The starting design is a 92-residue helical minibinder against ribonuclease VapC from Pseudomonadota. All structures and binding effects described here are computed from modelled interfaces, not measured.

Target sequence: MYLLDTNVLSEIRKIRSSHTPPQFLAWFDSIRLDDCYLSVITLLEIEQGILRVRHRGGEAQFARLQRWLNDTVVPTFDSRILPIDRHTARICARLHVSDQRPYNDALIAATAIRNDLTLVTRNTRDFAELNVPLLNPFSDGL

Starting design: FDFLRFLRENPEYRRRFEPYLERAYREYRRLRREGVSLRSRIKAAFMILKEFVVESGLMPLFAGMSFDDLQEQFFNIFFRFEFTYGRRFRRR

A model of the two together, with the target as the first chain:
């Protein structure tokens, strides 16, 4: 069972691109999408990214990304977009005690721990000390 | 043009589309069992969904659309339905 981060979900949207790494294609082909979850923090990050595109004047790309988010991502994951509840918050507090790390990463890691999920991310270094199960689908060491 | 919105607003086209979507999903799975690459399987599914557009007389609605935007819309529909119908078809 997998928790997908923002970069992984964005790469799935672009899976048809010739730039998509073969290792990622193999991983995506090996999984079941109904075993995949999102954090509500991932939804927040995608929404912020889409709004930044519009703020920079990218109206066409904004419209494409907004359709993707609202008409594909949200309906597909629905109840599998996991919240931050009081238990997740307590886990996050323990992960972020003495660290200047962005809260987003700690909240995502806490969500994975709370729900017994493997966090799928390109940025395993950002999570290395958080004692969360990790998978990097972009590396040969899958 | 927003194809998914069109289907939501036109239930008769949505009902006629569902058999094409089911056929696209079955072809995708068949090609997977045969060892066909992920990208080739997606292309085959796209061609089936395009058949619906042609056979339903909807091609003029796509006249101003880039080819890349059309393919993206089809992929997004297929992604959403693979998740929904994948569980259904796996049990069969």
């Amino acid at each position: 069972m997998y928790l997908l981060d923002t970069n992984v979900l964005s790469e799935i949207r672009k899976i048809r691109s010739s730039h998509t790494p073969p290792q990622f294609l193999a991983w995506f082909d090996s999984i079941r999408l109904d075993d995949c979850y999102l954090s509500v923090i991932t939804l927040l990050e995608i929404e912020q990214g889409i709004l930044r595109v519009r703020h920079r004047g990218g109206e066409a790309q904004f419209a494409r990304l907004q359709r993707w988010l609202n008409d594909t991502v949200v309906p597909t994951f629905d109840s599998r977009i996991l919240p931050i509840d009081r238990h997740t918050a307590r886990i996050c507090a323990r992960l972020h005690v003495s660290d200047q790390r962005p809260y987003n990463d700690a909240l995502i890691a806490a969500t994975a721990i709370r729900n017994d999920l493997t966090l799928v991310t390109r940025n395993t270094r950002d999570f290395a000390e958080l004692n969360v199960p990790l998978l990097n689908p972009f590396s040969d060491g899958l | 043009f927003d194809f998914l919105r069109f289907l939501r607003e036109n239930p008769e086209y949505r009902r006629r589309f569902e058999p094409y979507l089911e056929r696209a999903y079955r072809e995708y799975r068949r090609l997977r069992r045969e060892g066909v690459s992920l990208r080739s399987r997606i292309k085959a599914a796209f061609m089936i969904l395009k058949e619906f557009v042609v056979e339903s007389g909807l091609m003029p609605l796509f006249a101003g659309m880039s080819f890349d935007d059309l393919q993206e819309q089809f992929f997004n529909i297929f992604f959403r339905f693979e998740f929904t119908y994948g569980r259904r078809f796996r049990r069969r």

The binder's fifth helix supplies much of the interface. Its Phe75, Phe79 and Phe83 cover a largely nonpolar target surface that includes Ile12, Ile15, Phe28 and Leu33, while its Asp69 and Glu72 pair with target arginines. From the second and third helices, binder Arg32 and Arg41 form salt bridges with target Asp29.

## Design 1

F83N leaves predicted binding about unchanged and is not kept. Binder Phe83, on the fifth helix, rests against target Leu33, Asp34, Thr76 and Arg80, whereas the smaller asparagine only grazes the last three. The ring appears dispensable here.

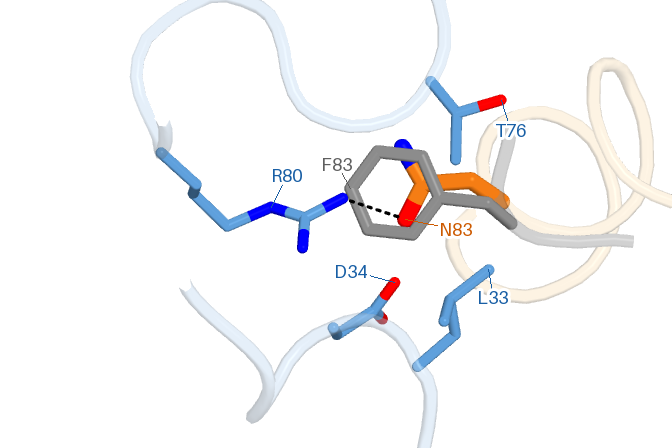
F83N beside target Leu33, Asp34, Thr76 and Arg80, with the old side chain gray, the new one orange and target residues blue. Each close-up shows one of several predicted models, with close polar atoms joined by dashes; the description keeps to bonds found in a majority of the models.

## Design 2

R32E + L38I + D68L ranks lower than the starting design and gives no reliable pose. Binder Arg32 pairs with target Asp29, which glutamate would probably repel. However, binder Leu38, against target Phe28, and binder Asp68, near target Arg16, also change, so the cause is not isolated.

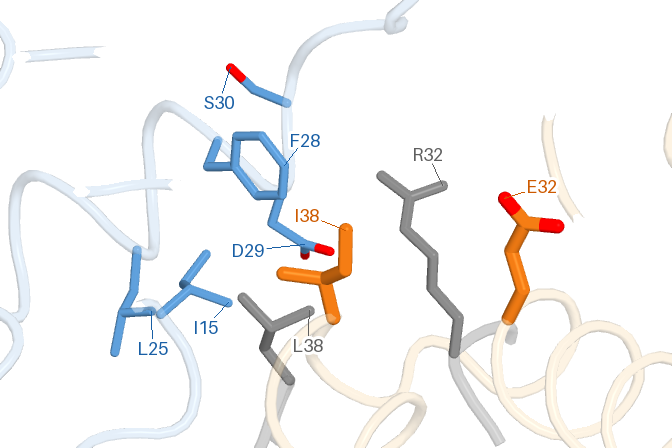
L38I and R32E near target Ile15, Leu25, Phe28 and Asp29.

## Design 3

L38D + D68A is predicted to diminish binding, with the binder's placement uncertain. Aspartate puts a charge where binder Leu38, on the third helix, meets the ring of target Phe28, plausibly a poor match. Alanine also removes an acid near target Arg16.

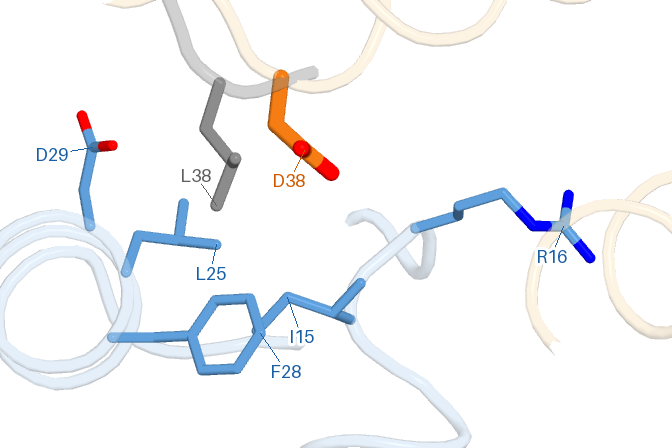
L38D, laid onto the earlier pose, near target Leu25, Phe28 and Asp29.

## Design 4

R32Y is expected to hurt, and no dependable pose emerges. Binder Arg32 both hydrogen-bonds to the backbone of target Asp29 and pairs with its carboxylate. Tyrosine cannot form that salt bridge, suggesting that positive charge matters here.

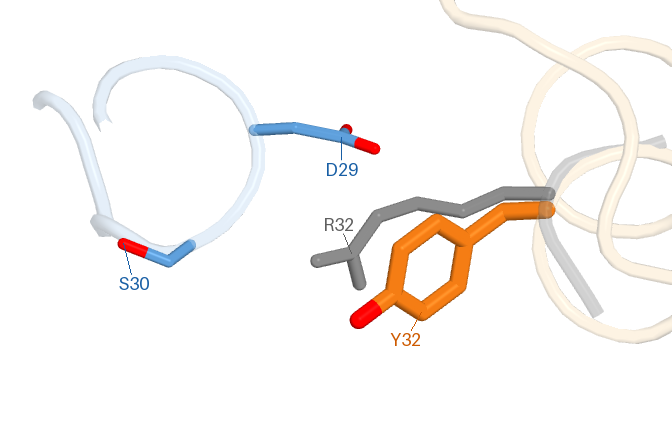
R32Y beside target Asp29 and Ser30.

## Design 5

N76H ranks lower. Binder Asn76 lies against target Thr72, midway along the fifth helix. A bulkier ring may fit poorly there, although the modelled complex is too uncertain to show this.

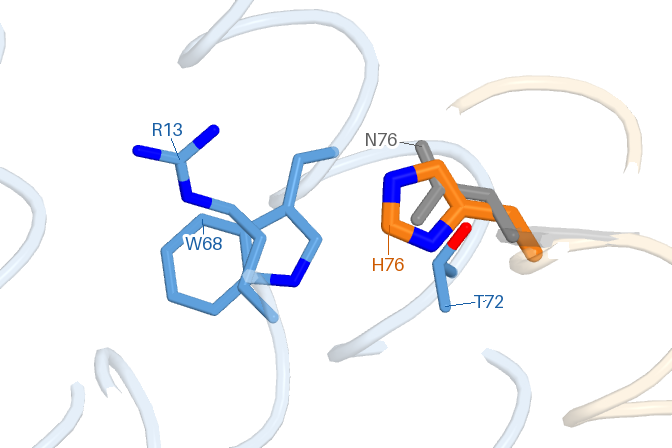
N76H near target Arg13, Trp68 and Thr72.

## Design 6

D2T + A63P + F83Y is predicted to diminish binding and leaves the pose unresolved. The replacements remove an acid beside target Arg67 and Asp71, put proline in the fourth helix away from the interface, and add a hydroxyl to the ring against target Leu33. Proline can disrupt a helix, but any of them could be responsible.

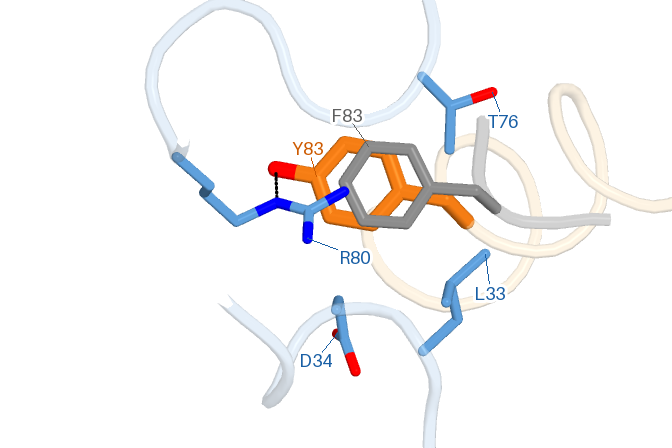
F83Y with target Leu33, Asp34, Thr76 and Arg80.

## Design 7

Y28N + R41Q + Q71Y ranks lower, without a trustworthy pose. Binder Tyr28 and Gln71 only brush target Asp29 and Arg16, respectively. Losing the salt bridge from binder Arg41 to target Asp29 is therefore a plausible, though unisolated, cause.

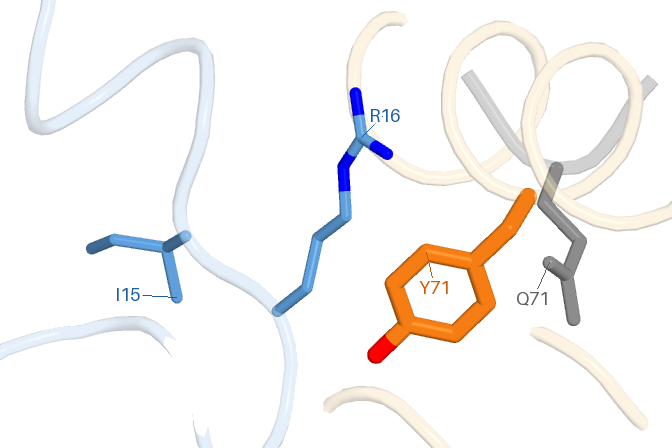
Q71Y near target Ile15 and Arg16.

## Design 8

N76R + F79L + F83I is expected to hurt, and the binder finds no well-defined position. A long, charged side chain replaces the asparagine against target Thr72, and two rings shrink, including binder Phe79 over target Ile12, Phe28 and Leu33. The nonpolar center probably fits less well.

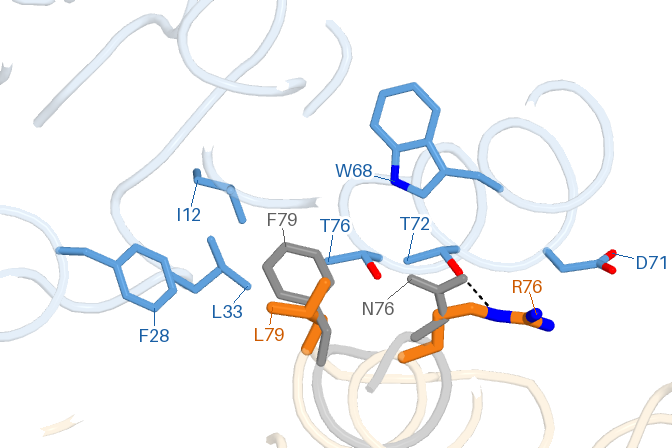
F79L and N76R among target Ile12, Phe28, Leu33, Thr72 and Thr76.

## Design 9

R39Q is predicted to boost binding and becomes the best design so far. On the binder's third helix, Arg39 hydrogen-bonds to the backbone of target Ser17. Glutamine keeps that bond, adds one to the backbone of target Ile15 and contacts target Leu25, while binder Leu38 also reaches target Ile15. A neutral amide, able to donate and accept hydrogen bonds, seems to suit this arginine-flanked loop.

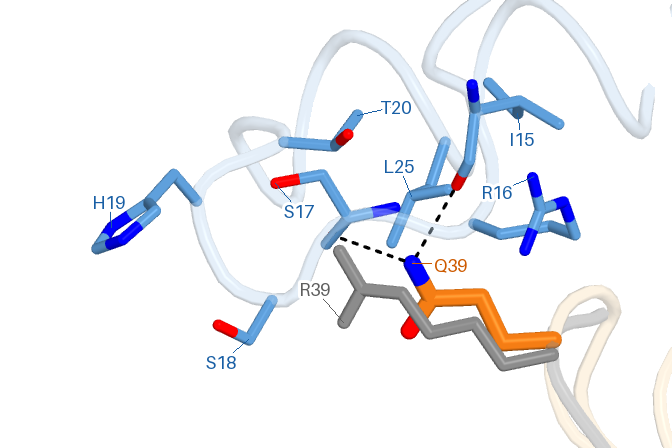
R39Q with target Ile15, Arg16, Ser17 and Leu25.

## Design 10

D2L + R41Y + R90F ranks far lower than design 9 and yields no credible pose. Like-charge pairings with target Asp71 and Arg32 are removed, but so are the salt bridges from binder Arg41 to target Asp29 and from binder Arg90 to target Asp34. Those losses may outweigh any relief.

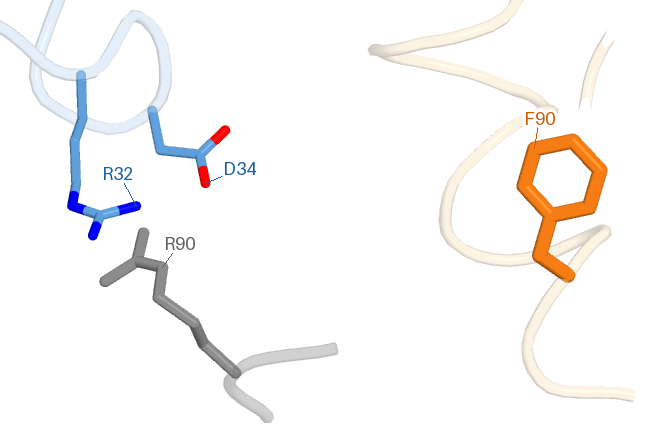
R90F, laid onto the earlier pose, near target Arg32 and Asp34.

## Design 11

R32K ranks level with design 9 and is not adopted. Lysine reproduces both the salt bridge and the backbone hydrogen bond to target Asp29. Given the tyrosine result, this binder position appears to need positive charge rather than arginine specifically.

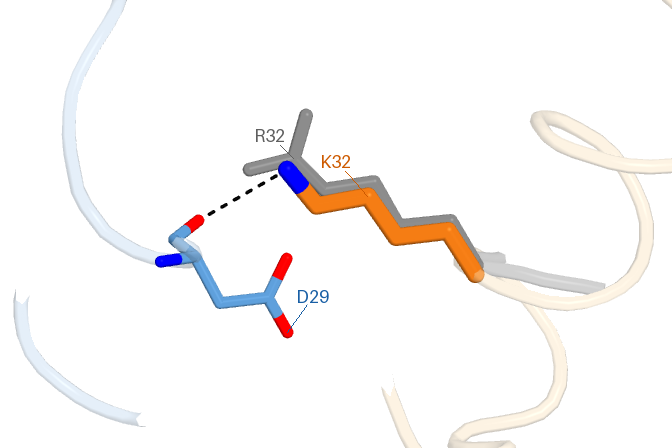
R32K beside target Asp29.

## Design 12

G86Q + R90P + R92Q is expected to help, making this the best design so far. Binder Gln86, late in the fifth helix, reaches target Arg32, where glycine had no stable contact. Proline in the binder's tail gives up a salt bridge to target Asp34 but removes a positive charge near target Arg32, and position 92 stays off the interface. Added contact and reduced repulsion may both contribute.

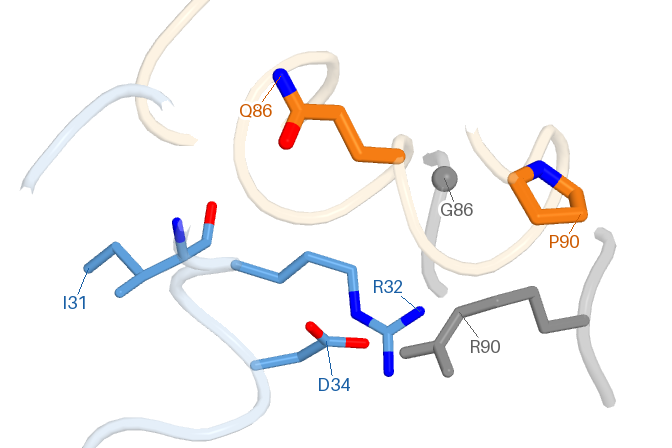
G86Q and R90P near target Ile31, Arg32 and Asp34.

## Design 13

F83S ranks lower than design 12. Here binder Phe83 lies against target Phe28 and Leu33, with a backbone hydrogen bond to the latter. Serine instead bonds to target Arg80, and binder Phe75 and Phe79 lose touch with target Trp68. Since asparagine was tolerated earlier, the cost probably depends on the surrounding design.

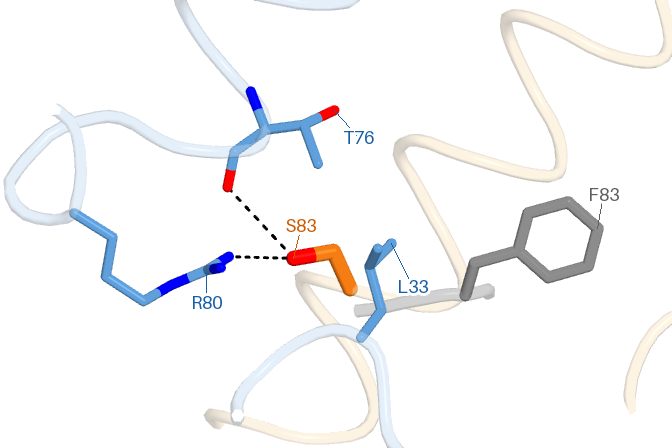
F83S, with the old binder laid onto the new pose, near target Leu33, Thr76 and Arg80.

## Design 14

Q39T is predicted to diminish binding sharply. Threonine retains contact with target Leu25 but loses the backbone hydrogen bonds to target Ile15 and Ser17, and binder Ile42 parts from target Arg16. It is probably too short to reach a loop that both arginine and glutamine engage.

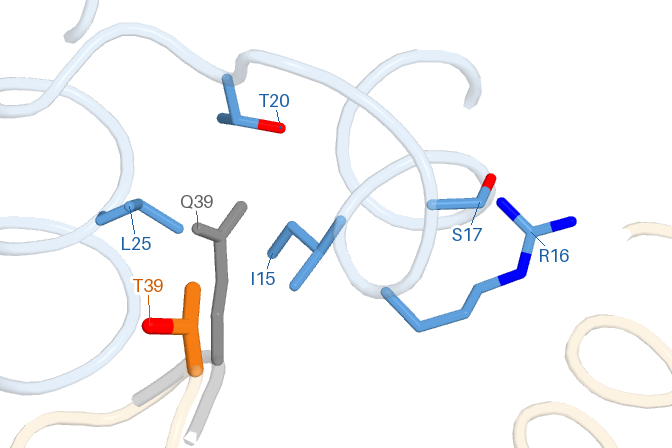
Q39T with target Ile15, Arg16, Ser17 and Leu25.

## Design 15

F75Y + F79I makes little predicted difference, so design 12 stands. Binder Tyr75 adds a hydrogen bond to the backbone of target Ile12. Binder Ile79 keeps target Leu33 and Thr72 but loses Ile12, Trp68, Thr76 and Phe77. These changes may offset each other, alongside contacts regained near the binder's N-terminus.

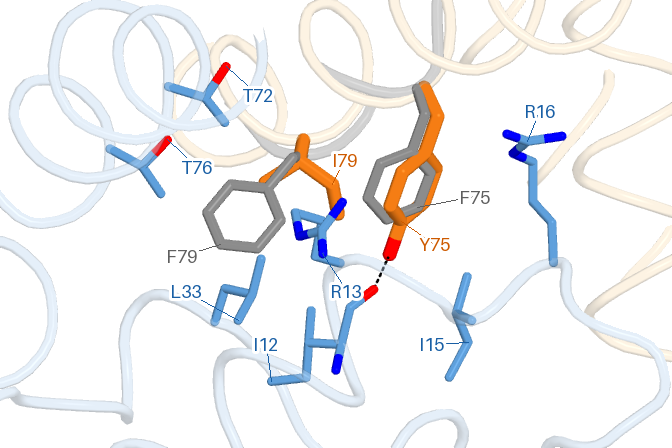
F79I and F75Y among target Ile12, Arg13, Ile15, Leu33 and Thr72.

## Design 16

D2N + E18Q + F75Y is expected to hurt. Binder Asn2 trades a like-charge pairing with target Asp71 for a hydrogen bond, Tyr75 again bonds to the target Ile12 backbone, and position 18 stays off the interface. Contact with target Trp68 is lost and binder Arg87 approaches target Arg80, but the contacts do not clearly explain the result.

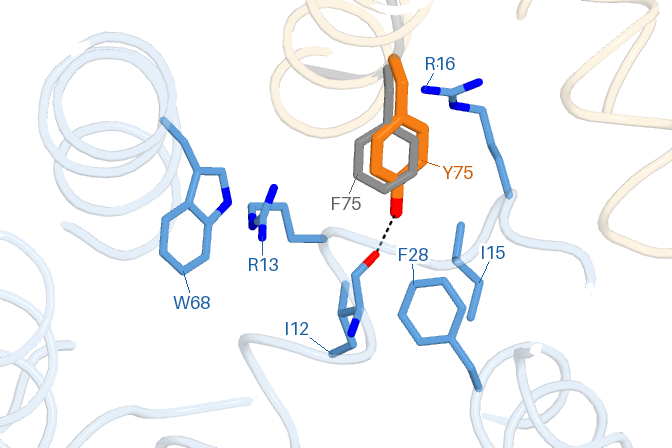
F75Y with target Ile12, Arg13, Ile15 and Trp68.

## Design 17

F46I + Q71E + F83S ranks higher than design 12 and is now the best design so far. Binder Glu71 forms a salt bridge with target Arg16, which glutamine only skimmed, while binder Ile46 largely gives up phenylalanine's contact with that arginine. Binder Ser83 hydrogen-bonds to target Asp34, and binder Phe79 gains target Phe28. Because F83S alone ranks lower, the gain probably depends on the other replacements, perhaps through the new charge pair.

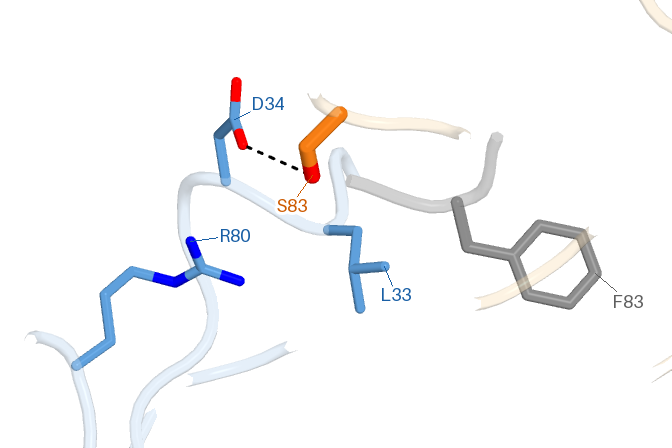
F83S, with the old binder laid onto the new pose, near target Leu33, Asp34 and Arg80.

## Design 18

R41K + R80I + S83M is predicted to diminish binding relative to design 17. Binder Lys41 still pairs with target Asp29, and Met83 restores contact with target Leu33. However, binder Ile80 loses arginine's hydrogen bond to the target Asp71 backbone and its contact with target Pro75, while binder Arg32 disengages from target Asp29. These losses may outweigh the extra packing.

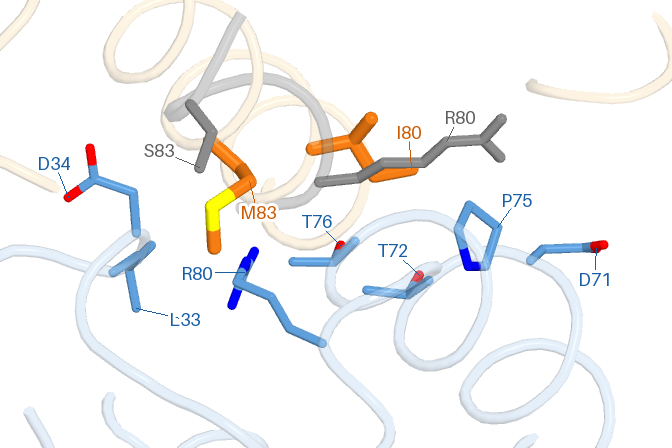
S83M and R80I with target Leu33, Asp34, Asp71, Thr72 and Pro75.

## Design 19

F78L + E82W is predicted to boost binding over design 17 and is kept. Binder position 78 has no stable target contact before or after, and Trp82, like glutamate, only grazes target Leu33. The effect may be indirect, through a shift of the fifth helix: binder Phe75 gains target Ile12, and binder Gln86 forms hydrogen bonds involving the backbone at target Ile31 and Arg32.

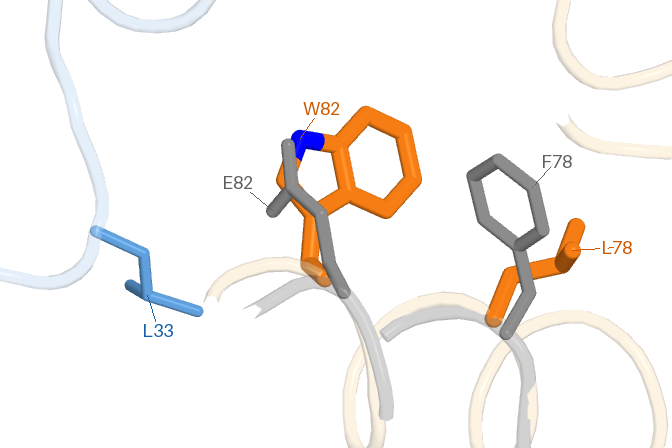
E82W and F78L near target Leu33.

## The final design

Design 19 is the best overall, ranking far higher than the start with a confidently modelled interface. It carries R39Q + F46I + Q71E + F78L + E82W + F83S + G86Q + R90P + R92Q.

Final sequence: FDFLRFLRENPEYRRRFEPYLERAYREYRRLRREGVSLQSRIKAAIMILKEFVVESGLMPLFAGMSFDDLEEQFFNILFRFWSTYQRRFPRQ

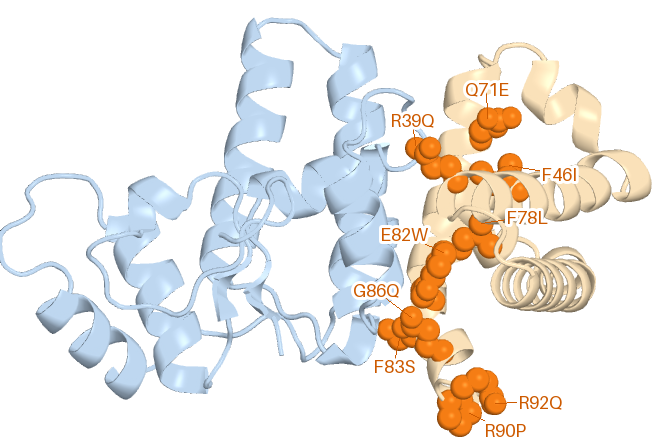
The final complex, with the target pale blue, the binder pale orange and side chains that differ from the start as orange spheres.

## What the target favors

The predictions favor a nonpolar center, with binder Phe75, Phe79 and Leu38 covering target Ile12, Ile15, Leu25, Phe28 and Leu33. Around it, they favor complementary charges: basic side chains at binder positions 32 and 41 for target Asp29, and acids at 68, 69, 71 and 72 for target Arg13, Arg16, Arg64 and Arg67. Glutamine suits the backbone of the target's loops, most clearly at binder position 39 and more tentatively at 86. Position 83 can be small and polar, depending on the rest of the design.

They disfavor shortening binder position 39 to threonine, removing the positive charge at 32 and enlarging Asn76. Less certainly, because the replacements came in groups, they also disfavor an acid at 38 and the loss of arginine at 80 or of the charge at 41.